Designing a minibinder against a Lactobacillales oxidoreductase

How does a small helical protein hold on to a surface that is partly greasy and partly polar? Our target, an NAD(P)-dependent oxidoreductase from Lactobacillales, presents methionine-rich helices, largely nonpolar strands and loops bearing charged side chains. Covering nonpolar surface generally pays, while covering a polar group costs it the company of water. All the structures and binding effects we discuss are computed, and none is measured.

The target, possibly one domain of the enzyme, reads: MSSSKTIGIIGGGQLGQMMAISAIYMGHKVIALDPAADCPASRVAEIIVAPYNDVDSLRQLAERCDVLTYEFENVDADGLDA

The starting binder, 82 residues long, reads: NEEERFEILKKIVKAFIRKIDRKRKKGGNPEDIKRLIAELNALIIELQINAMEDGDKEYKERVKSELKEAQRILKEFKKELQ

Modelled complex:
């Protein structure tokens, strides 16, 4: 098992929730970014409530997390190359 | 050590990719496929975390290439969920 990290998920829908659960099971912490405060991932992770294209919120997520991933890149309408 | 862990994780990732591919081609349960994709995403994050550790330069370049390919396949699987 690798060391515990903080994983950032862009998107907090159903798939984001499942991804968060798996990451937590592996010993990591999860922060998700989603426009809805009551998104599915809110049940298992801290949520930064913001639109998917909010640069300041994405920067906050990146600063707080060791690794970033997307729930759905096409759905996010964000082609950010990180 | 980290290199041995990475090789084990890589084999597990490849097995998951093959399993997802088989299930979607057979018309498997969409919810089961979604869960497998979420687990694959978490395993790829573990690969990323291991790639952040110290290691042989040549090995690290191979790790980056393999990680990029795994991420490409994951993206394709996520597109099909839509």
């Amino acid at each position: 098992m690798s060391s515990s990290k903080t994983i950032g998920i862009i998107g907090g829908g159903q798939l984001g929730q499942m991804m968060a659960i798996s990451a937590i099971y592996m010993g990591h912490k999860v922060i998700a970014l989603d426009p809805a405060a009551d998104c599915p991932a809110s049940r298992v992770a801290e949520i930064i409530v913001a639109p998917y294209n909010d640069v300041d919120s994405l920067r906050q997520l990146a600063e707080r997390c060791d690794v970033l991933t997307y729930e759905f890149e096409n759905v996010d309408a964000d082609g950010l190359d990180a | 050590n980290e290199e041995e862990r990475f090789e084990i994780l890589k084999k597990i990732v490849k097995a998951f990719i093959r399993k997802i591919d088989r299930k979607r081609k057979k018309g498997g349960n969409p919810e089961d496929i979604k869960r497998l994709i979420a687990e694959l995403n978490a395993l790829i994050i573990e690969l990323q975390i291991n790639a952040m550790e110290d290691g042989d330069k040549e090995y690290k370049e191979r790790v980056k290439s393999e990680l990029k390919e795994a991420q490409r396949i994951l993206k394709e699987f996520k597109k099909e969920l839509q």

The binder's second helix lies across the target's helices and strands, and its third helix meets the target loop around F72. We compare each mutant with the running best, which is at first this starting design.

We begin with two replacements in the binder, A38->V and K75->A. A38, in the second helix, rests against target M18 and M19, while K75, in the third, forms a salt bridge with target E73. The predicted status of the pair is improved affinity over the running best, so both are carried forward. V38 touches the same methionines, and A75 still touches E73 without the salt bridge. Perhaps that charge pair is worth little, but we cannot divide the credit between the replacements.

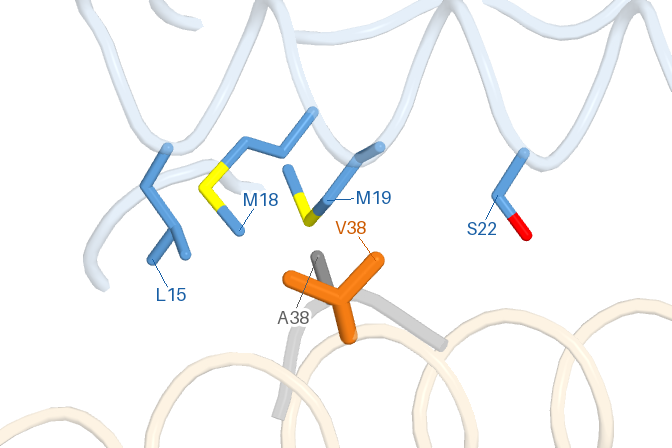
A38->V beside target L15, M18, M19 and S22, with the old side chain gray, the new one orange and the target's residues blue. Here and below, any dashes link polar atoms that lie close in one sampled model; the description keeps to bonds found in a majority of the models.

Next is K78->M in the third helix. The lysine lies against target E71 and hydrogen-bonds to the backbone of target Y70. In the model, this replacement renders the binder far less potent at binding the target, and it is dropped. Methionine finds nonpolar partners in target M19 and F72, but it cannot donate the hydrogen bond. The lysine's charged tip probably provides an anchor that greasy contact does not replace.

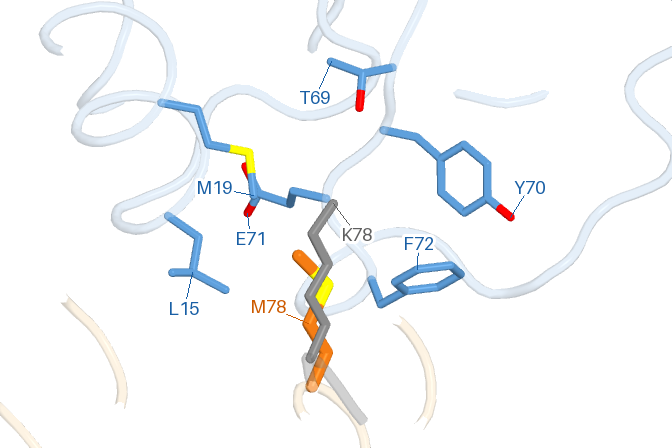
K78->M with target L15, M19, T69, Y70, E71 and F72.

Now take R35->Q, N41->H and A75->G together. In the second helix, R35 grazes target M18, and N41 touches target M19 while hydrogen-bonding to target T69. A75 sits against target E73. Where these replacements are made, the binder's predicted affinity drops steeply, and none is kept. The mutant has no reliable placement on the target, so we have no new contacts to read. Histidine may fit poorly beside T69, or the flexible glycine may loosen the third helix.

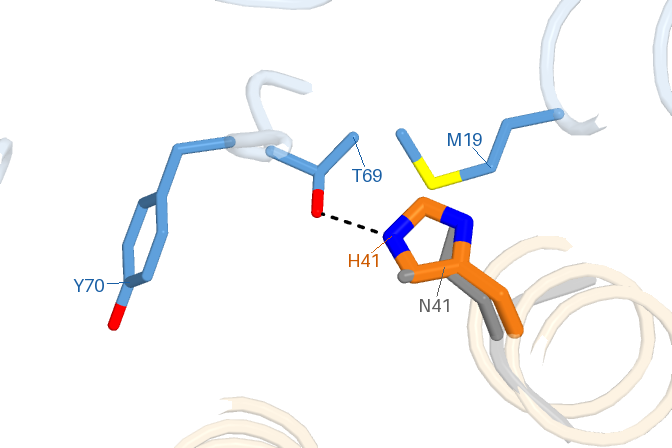
N41->H with target M19, T69 and Y70.

L81->Y changes a leucine at the end of the third helix that touches target L15. With this replacement, the computed affinity for the target falls, so leucine stays. The tyrosine only brushes target F72, and binder K34 loses contact with target L15 and M18. The larger ring seems to shift the interface without finding a snug place of its own.

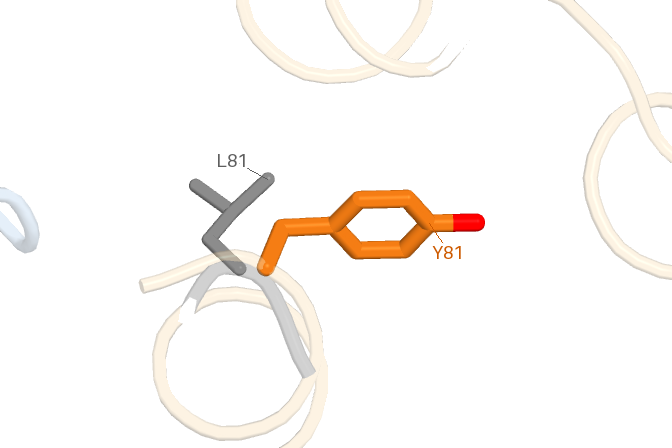
L81->Y, with the old binder laid onto the new pose.

R5->D and E53->D alter the first helix and a loop, where neither original residue has a lasting contact with the target. If this pair is tested, it is predicted to come out behind the running best, and we leave it aside. D5 now touches target M1, while D53 has no steady partner. These contacts do not explain the loss.

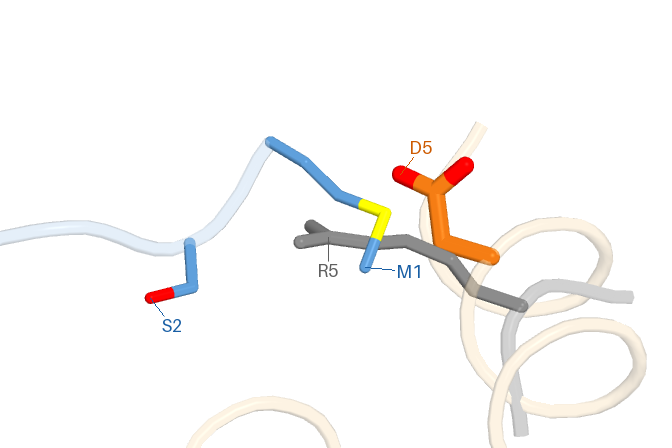
R5->D with target M1 and S2.

The next mutant combines E39->F, N41->E and A75->V. E39, in the second helix, skims target S22. N41 meets target M19 and hydrogen-bonds to T69, and A75 touches target E73. Should these replacements be made, recognition of the target is expected to deteriorate sharply, so the running best stands. No trustworthy bound arrangement emerges. Burying a charge at binder position 41 could be costly, though either of the other replacements might contribute.

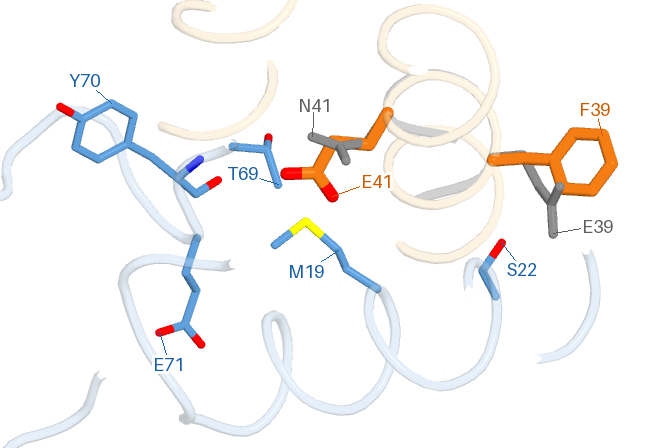
N41->E and E39->F laid onto the earlier design's pose, with target M19, S22, T69, Y70 and E71.

Consider D32->T, K34->M and V38->A, all in the second helix. D32 has no regular target partner, K34 lies against target L15 and M18, and V38 against target M18 and M19. The modelled status of this trio is improved affinity, and it becomes the running best. M34 spans target Q14, L15 and M18, A38 keeps the valine's partners, and T32 remains without one. Further along, binder A42 gains contact with target S22 and M26, and binder L43 with M26.

Methionine plausibly suits this mostly nonpolar patch better than lysine, and the smaller alanine may let the helix settle, but neither effect is isolated. Notice that position 38 is back to alanine, so the valine is evidently not essential.

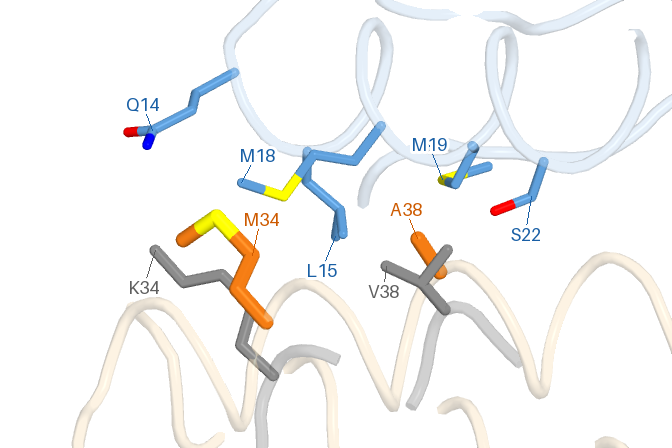
V38->A and K34->M with target Q14, L15, M18, M19 and S22.

L9->V shortens a first-helix residue that has no persistent contact with the target. It renders the binder less potent in the prediction, and leucine is retained. Valine has no steady partner either, although binder E53 picks up a hydrogen bond to target S3. The contacts offer no explanation; possibly valine, a poorer helix former, supports the binder's own fold less well.

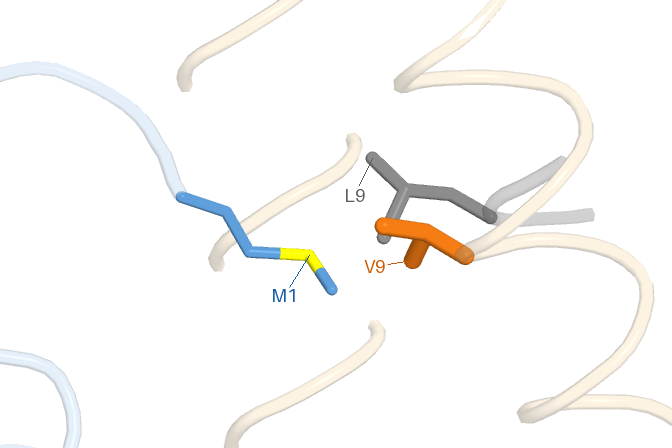
L9->V with target M1.

Q82->T changes the binder's C-terminal residue, which rests on target F72. Where this replacement is made, the modelled affinity slips, so we keep glutamine. Threonine still touches F72. Its short, branched side chain may cover the ring less effectively, though the unchanged partner leaves the reason open.

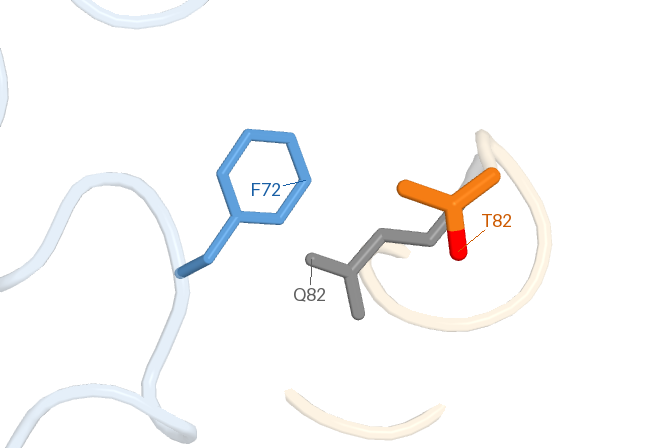
Q82->T with target F72.

Back in the second helix, we pair N41->F with E46->Q. N41 touches target M19 and hydrogen-bonds to target T69, while E46 touches target M26 and hydrogen-bonds to target H28. With these replacements, predicted affinity falls a long way, and both are discarded. The binder cannot be placed with confidence. Phenylalanine is bulky and cannot make the bond to T69. Every mutant that alters N41 has now lost a reliable placement, which casts suspicion on that position, although each carries other changes.

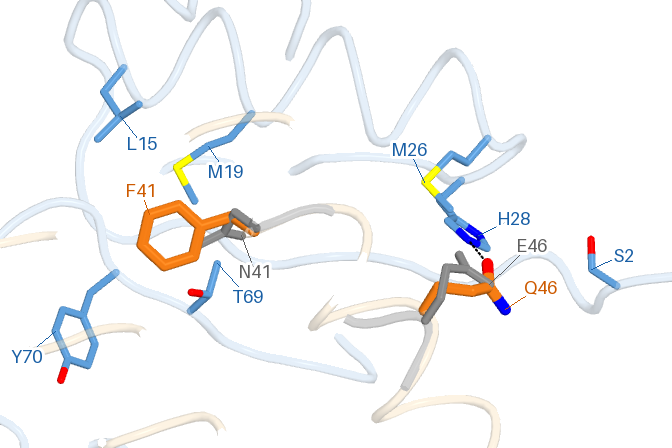
E46->Q and N41->F with target S2, L15, M19, M26, H28, T69 and Y70.

Next come E39->V and L81->I. In the current running best, E39 hydrogen-bonds to target S22 and L81 leans on target F72. If this mutant is tested, it is expected to come out about level with the running best, which stays in place. V39 only grazes target S22 and M26, and I81 keeps the contact with F72. The hydrogen bond seems dispensable and isoleucine a fair substitute, unless opposing effects cancel.

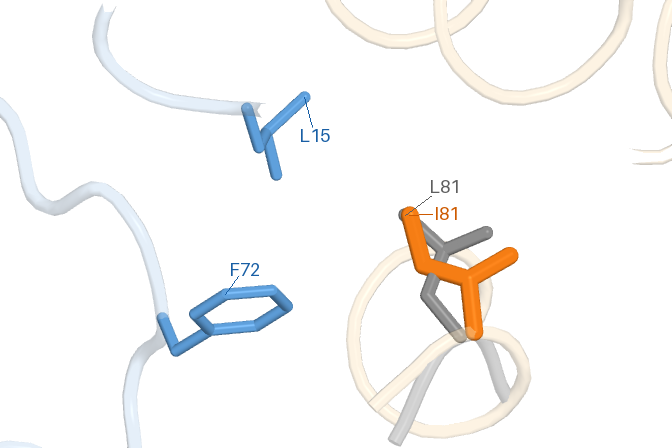
L81->I with target L15 and F72.

E31->D shortens an acidic residue early in the second helix, where it just reaches target M18. Should this replacement be made, recognition is predicted to continue essentially unaltered, and it is not adopted. Aspartate makes a similarly faint contact with target Q14. At the rim of the interface, a change of length that preserves charge probably matters little.

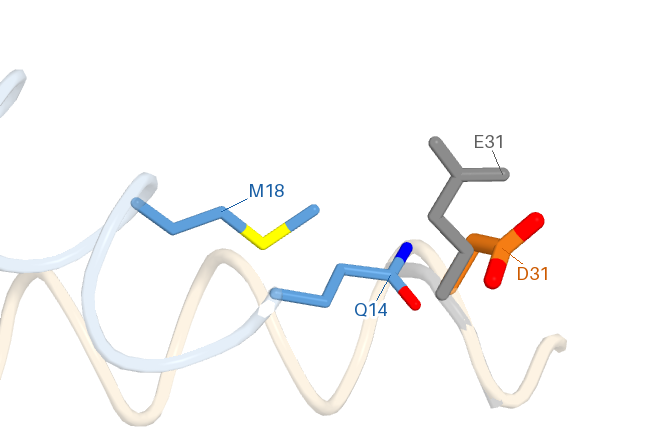
E31->D with target Q14 and M18.

Q82->W offers target F72 an aromatic neighbour in place of the glutamine that lies against it. Its computed status is greatly diminished affinity versus the running best, so glutamine remains. Tryptophan does touch F72, and binder Q48 gains contact with target V67. Nothing in those contacts accounts for the loss, though a large rigid ring may be awkward beside this loop.

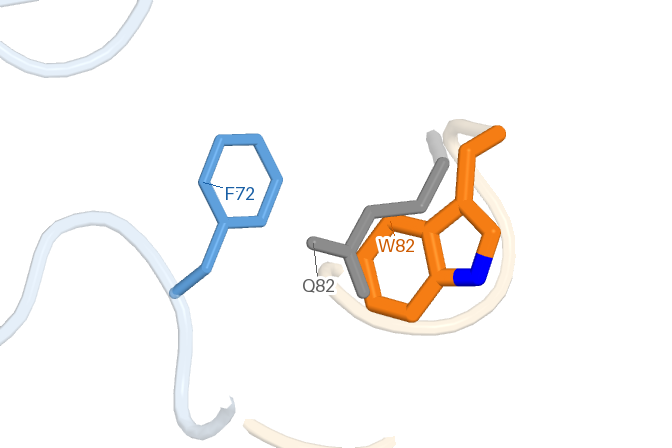
Q82->W with target F72.

Q82->Y exchanges that same glutamine on target F72 for a smaller ring bearing a hydroxyl. This is predicted to render the binder far less potent, and it is set aside. Again the ring touches F72, and again binder Q48 meets target V67. Taking threonine into account too, size alone cannot be the explanation. The position may prefer glutamine's flexible reach and amide tip.

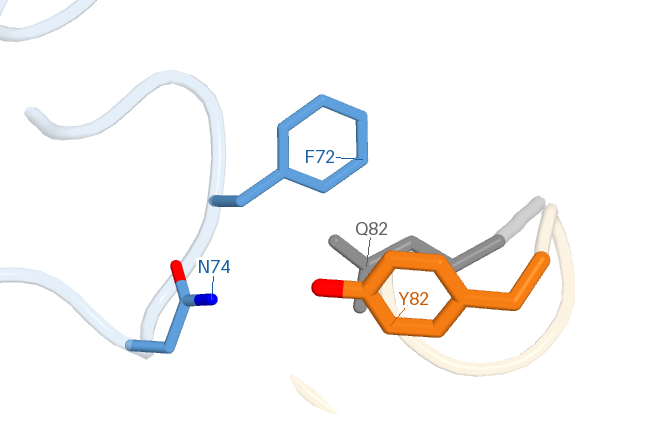
Q82->Y with target F72 and N74.

Now M34->A, R35->N and E46->D shorten three side chains in the second helix. M34 covers target Q14, L15 and M18, R35 brushes M18, and E46 touches target M26 while hydrogen-bonding to target H28. Where these replacements are made, computed affinity drops heavily, and none goes forward. A34 reaches only M18, whereas N35 and D46 keep their predecessors' partners. Lost coverage at position 34 is the most visible candidate, but the other changes could share the blame.

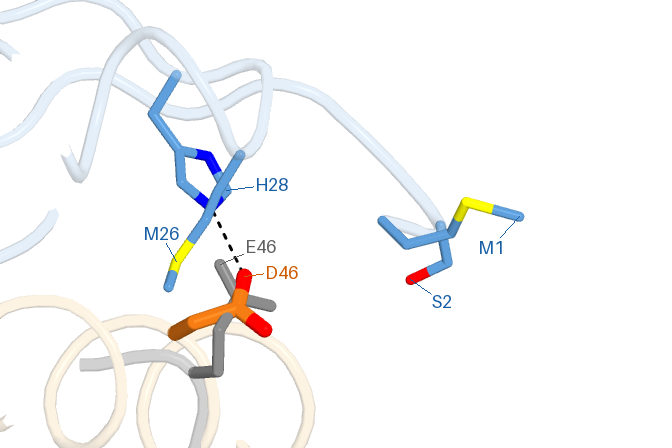
E46->D with target M1, S2, M26 and H28.

A42->I enlarges a residue in the middle of the second helix, where alanine touches target S22 and M26. With this replacement, predicted affinity rises, and the mutant becomes the running best. Isoleucine keeps those partners and also reaches target M19 and A23. Here a single change earns the credit, most likely because it fills nonpolar space that alanine leaves empty.

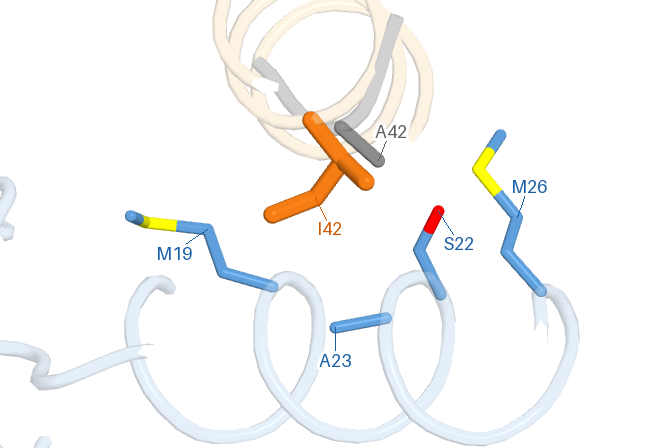
A42->I with target M19, S22, A23 and M26.

On that background we try E46->Q with Q82->Y. E46 hydrogen-bonds to target S2 and H28 and touches target M26. Q82 rests on target F72 and now also hydrogen-bonds to target N74. If this pair is tested, it is predicted to come out far behind the running best, and neither replacement is kept. Q46 retains H28 and M26 and touches target M1, but loses the bond to S2. Y82 retains F72 but loses N74, and binder I42 parts from M26. The missing hydrogen bonds may matter, yet tyrosine alone is already very costly on the earlier background, so we cannot judge E46->Q separately.

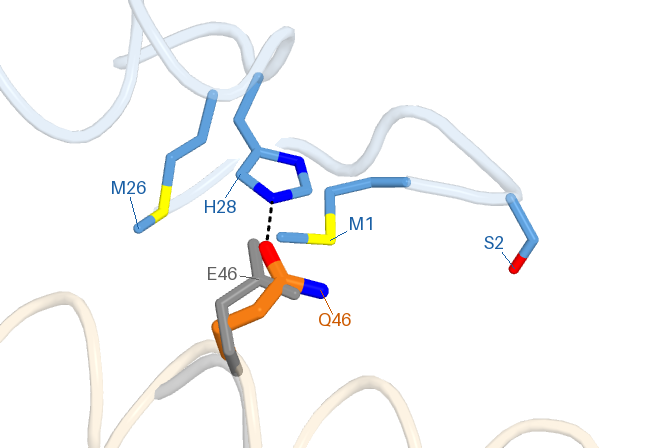
E46->Q with target M1, S2, M26 and H28.

The best design overall therefore carries D32->T, K34->M, A42->I and K75->A, with alanine restored at position 38. It is predicted to bind far better than the starting design, and its interface is modelled with confidence.

Its sequence is: NEEERFEILKKIVKAFIRKIDRKRKKGGNPETIMRLIAELNILIIELQINAMEDGDKEYKERVKSELKEAQRILAEFKKELQ

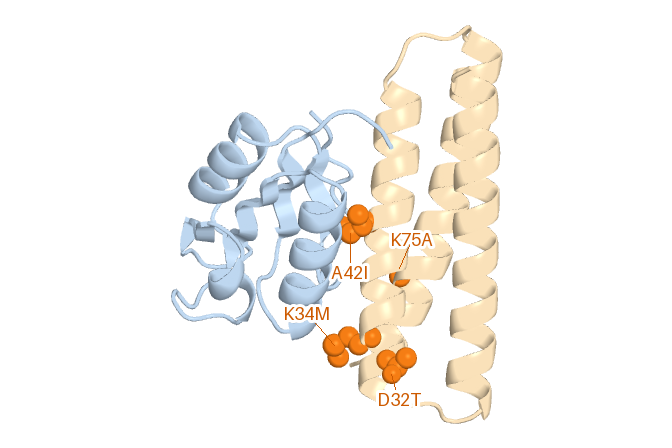
The whole final complex, with the target pale blue, the binder pale orange and the side chains that differ from the start shown as orange spheres.

So what does this target want from a binder? The predictions favor a largely nonpolar face on the second helix, sized to the surface beneath it. The clearest case is isoleucine at binder position 42, against target M19, S22, A23 and M26. Methionine at 34 and alanine at 38 are supported as part of a group. Binder L43 on target M26, and binder I45 on target I7, V67 and T69, extend that face, although neither is varied here.

The predictions also favor particular polar partners. These are lysine at binder position 78 for the target's Y70 and E71 backbone and E73 charge, and glutamine at 82 for target F72 and N74. With less certainty, they include asparagine at 41 for target T69 and glutamate at 46 for target S2 and H28. Position 81 appears to suit an aliphatic side chain, and a salt bridge from 75 is not required.

The models argue against methionine at 78, tyrosine at 81, and threonine or large aromatic rings at 82, and they urge caution over replacing N41 or trimming M34. Even a residue with no steady target contact, such as binder L9, can be costly to change. They favor adding nonpolar bulk where the target's helix leaves room for it, while keeping flexible, polar side chains at 78 and 82 to meet its loop.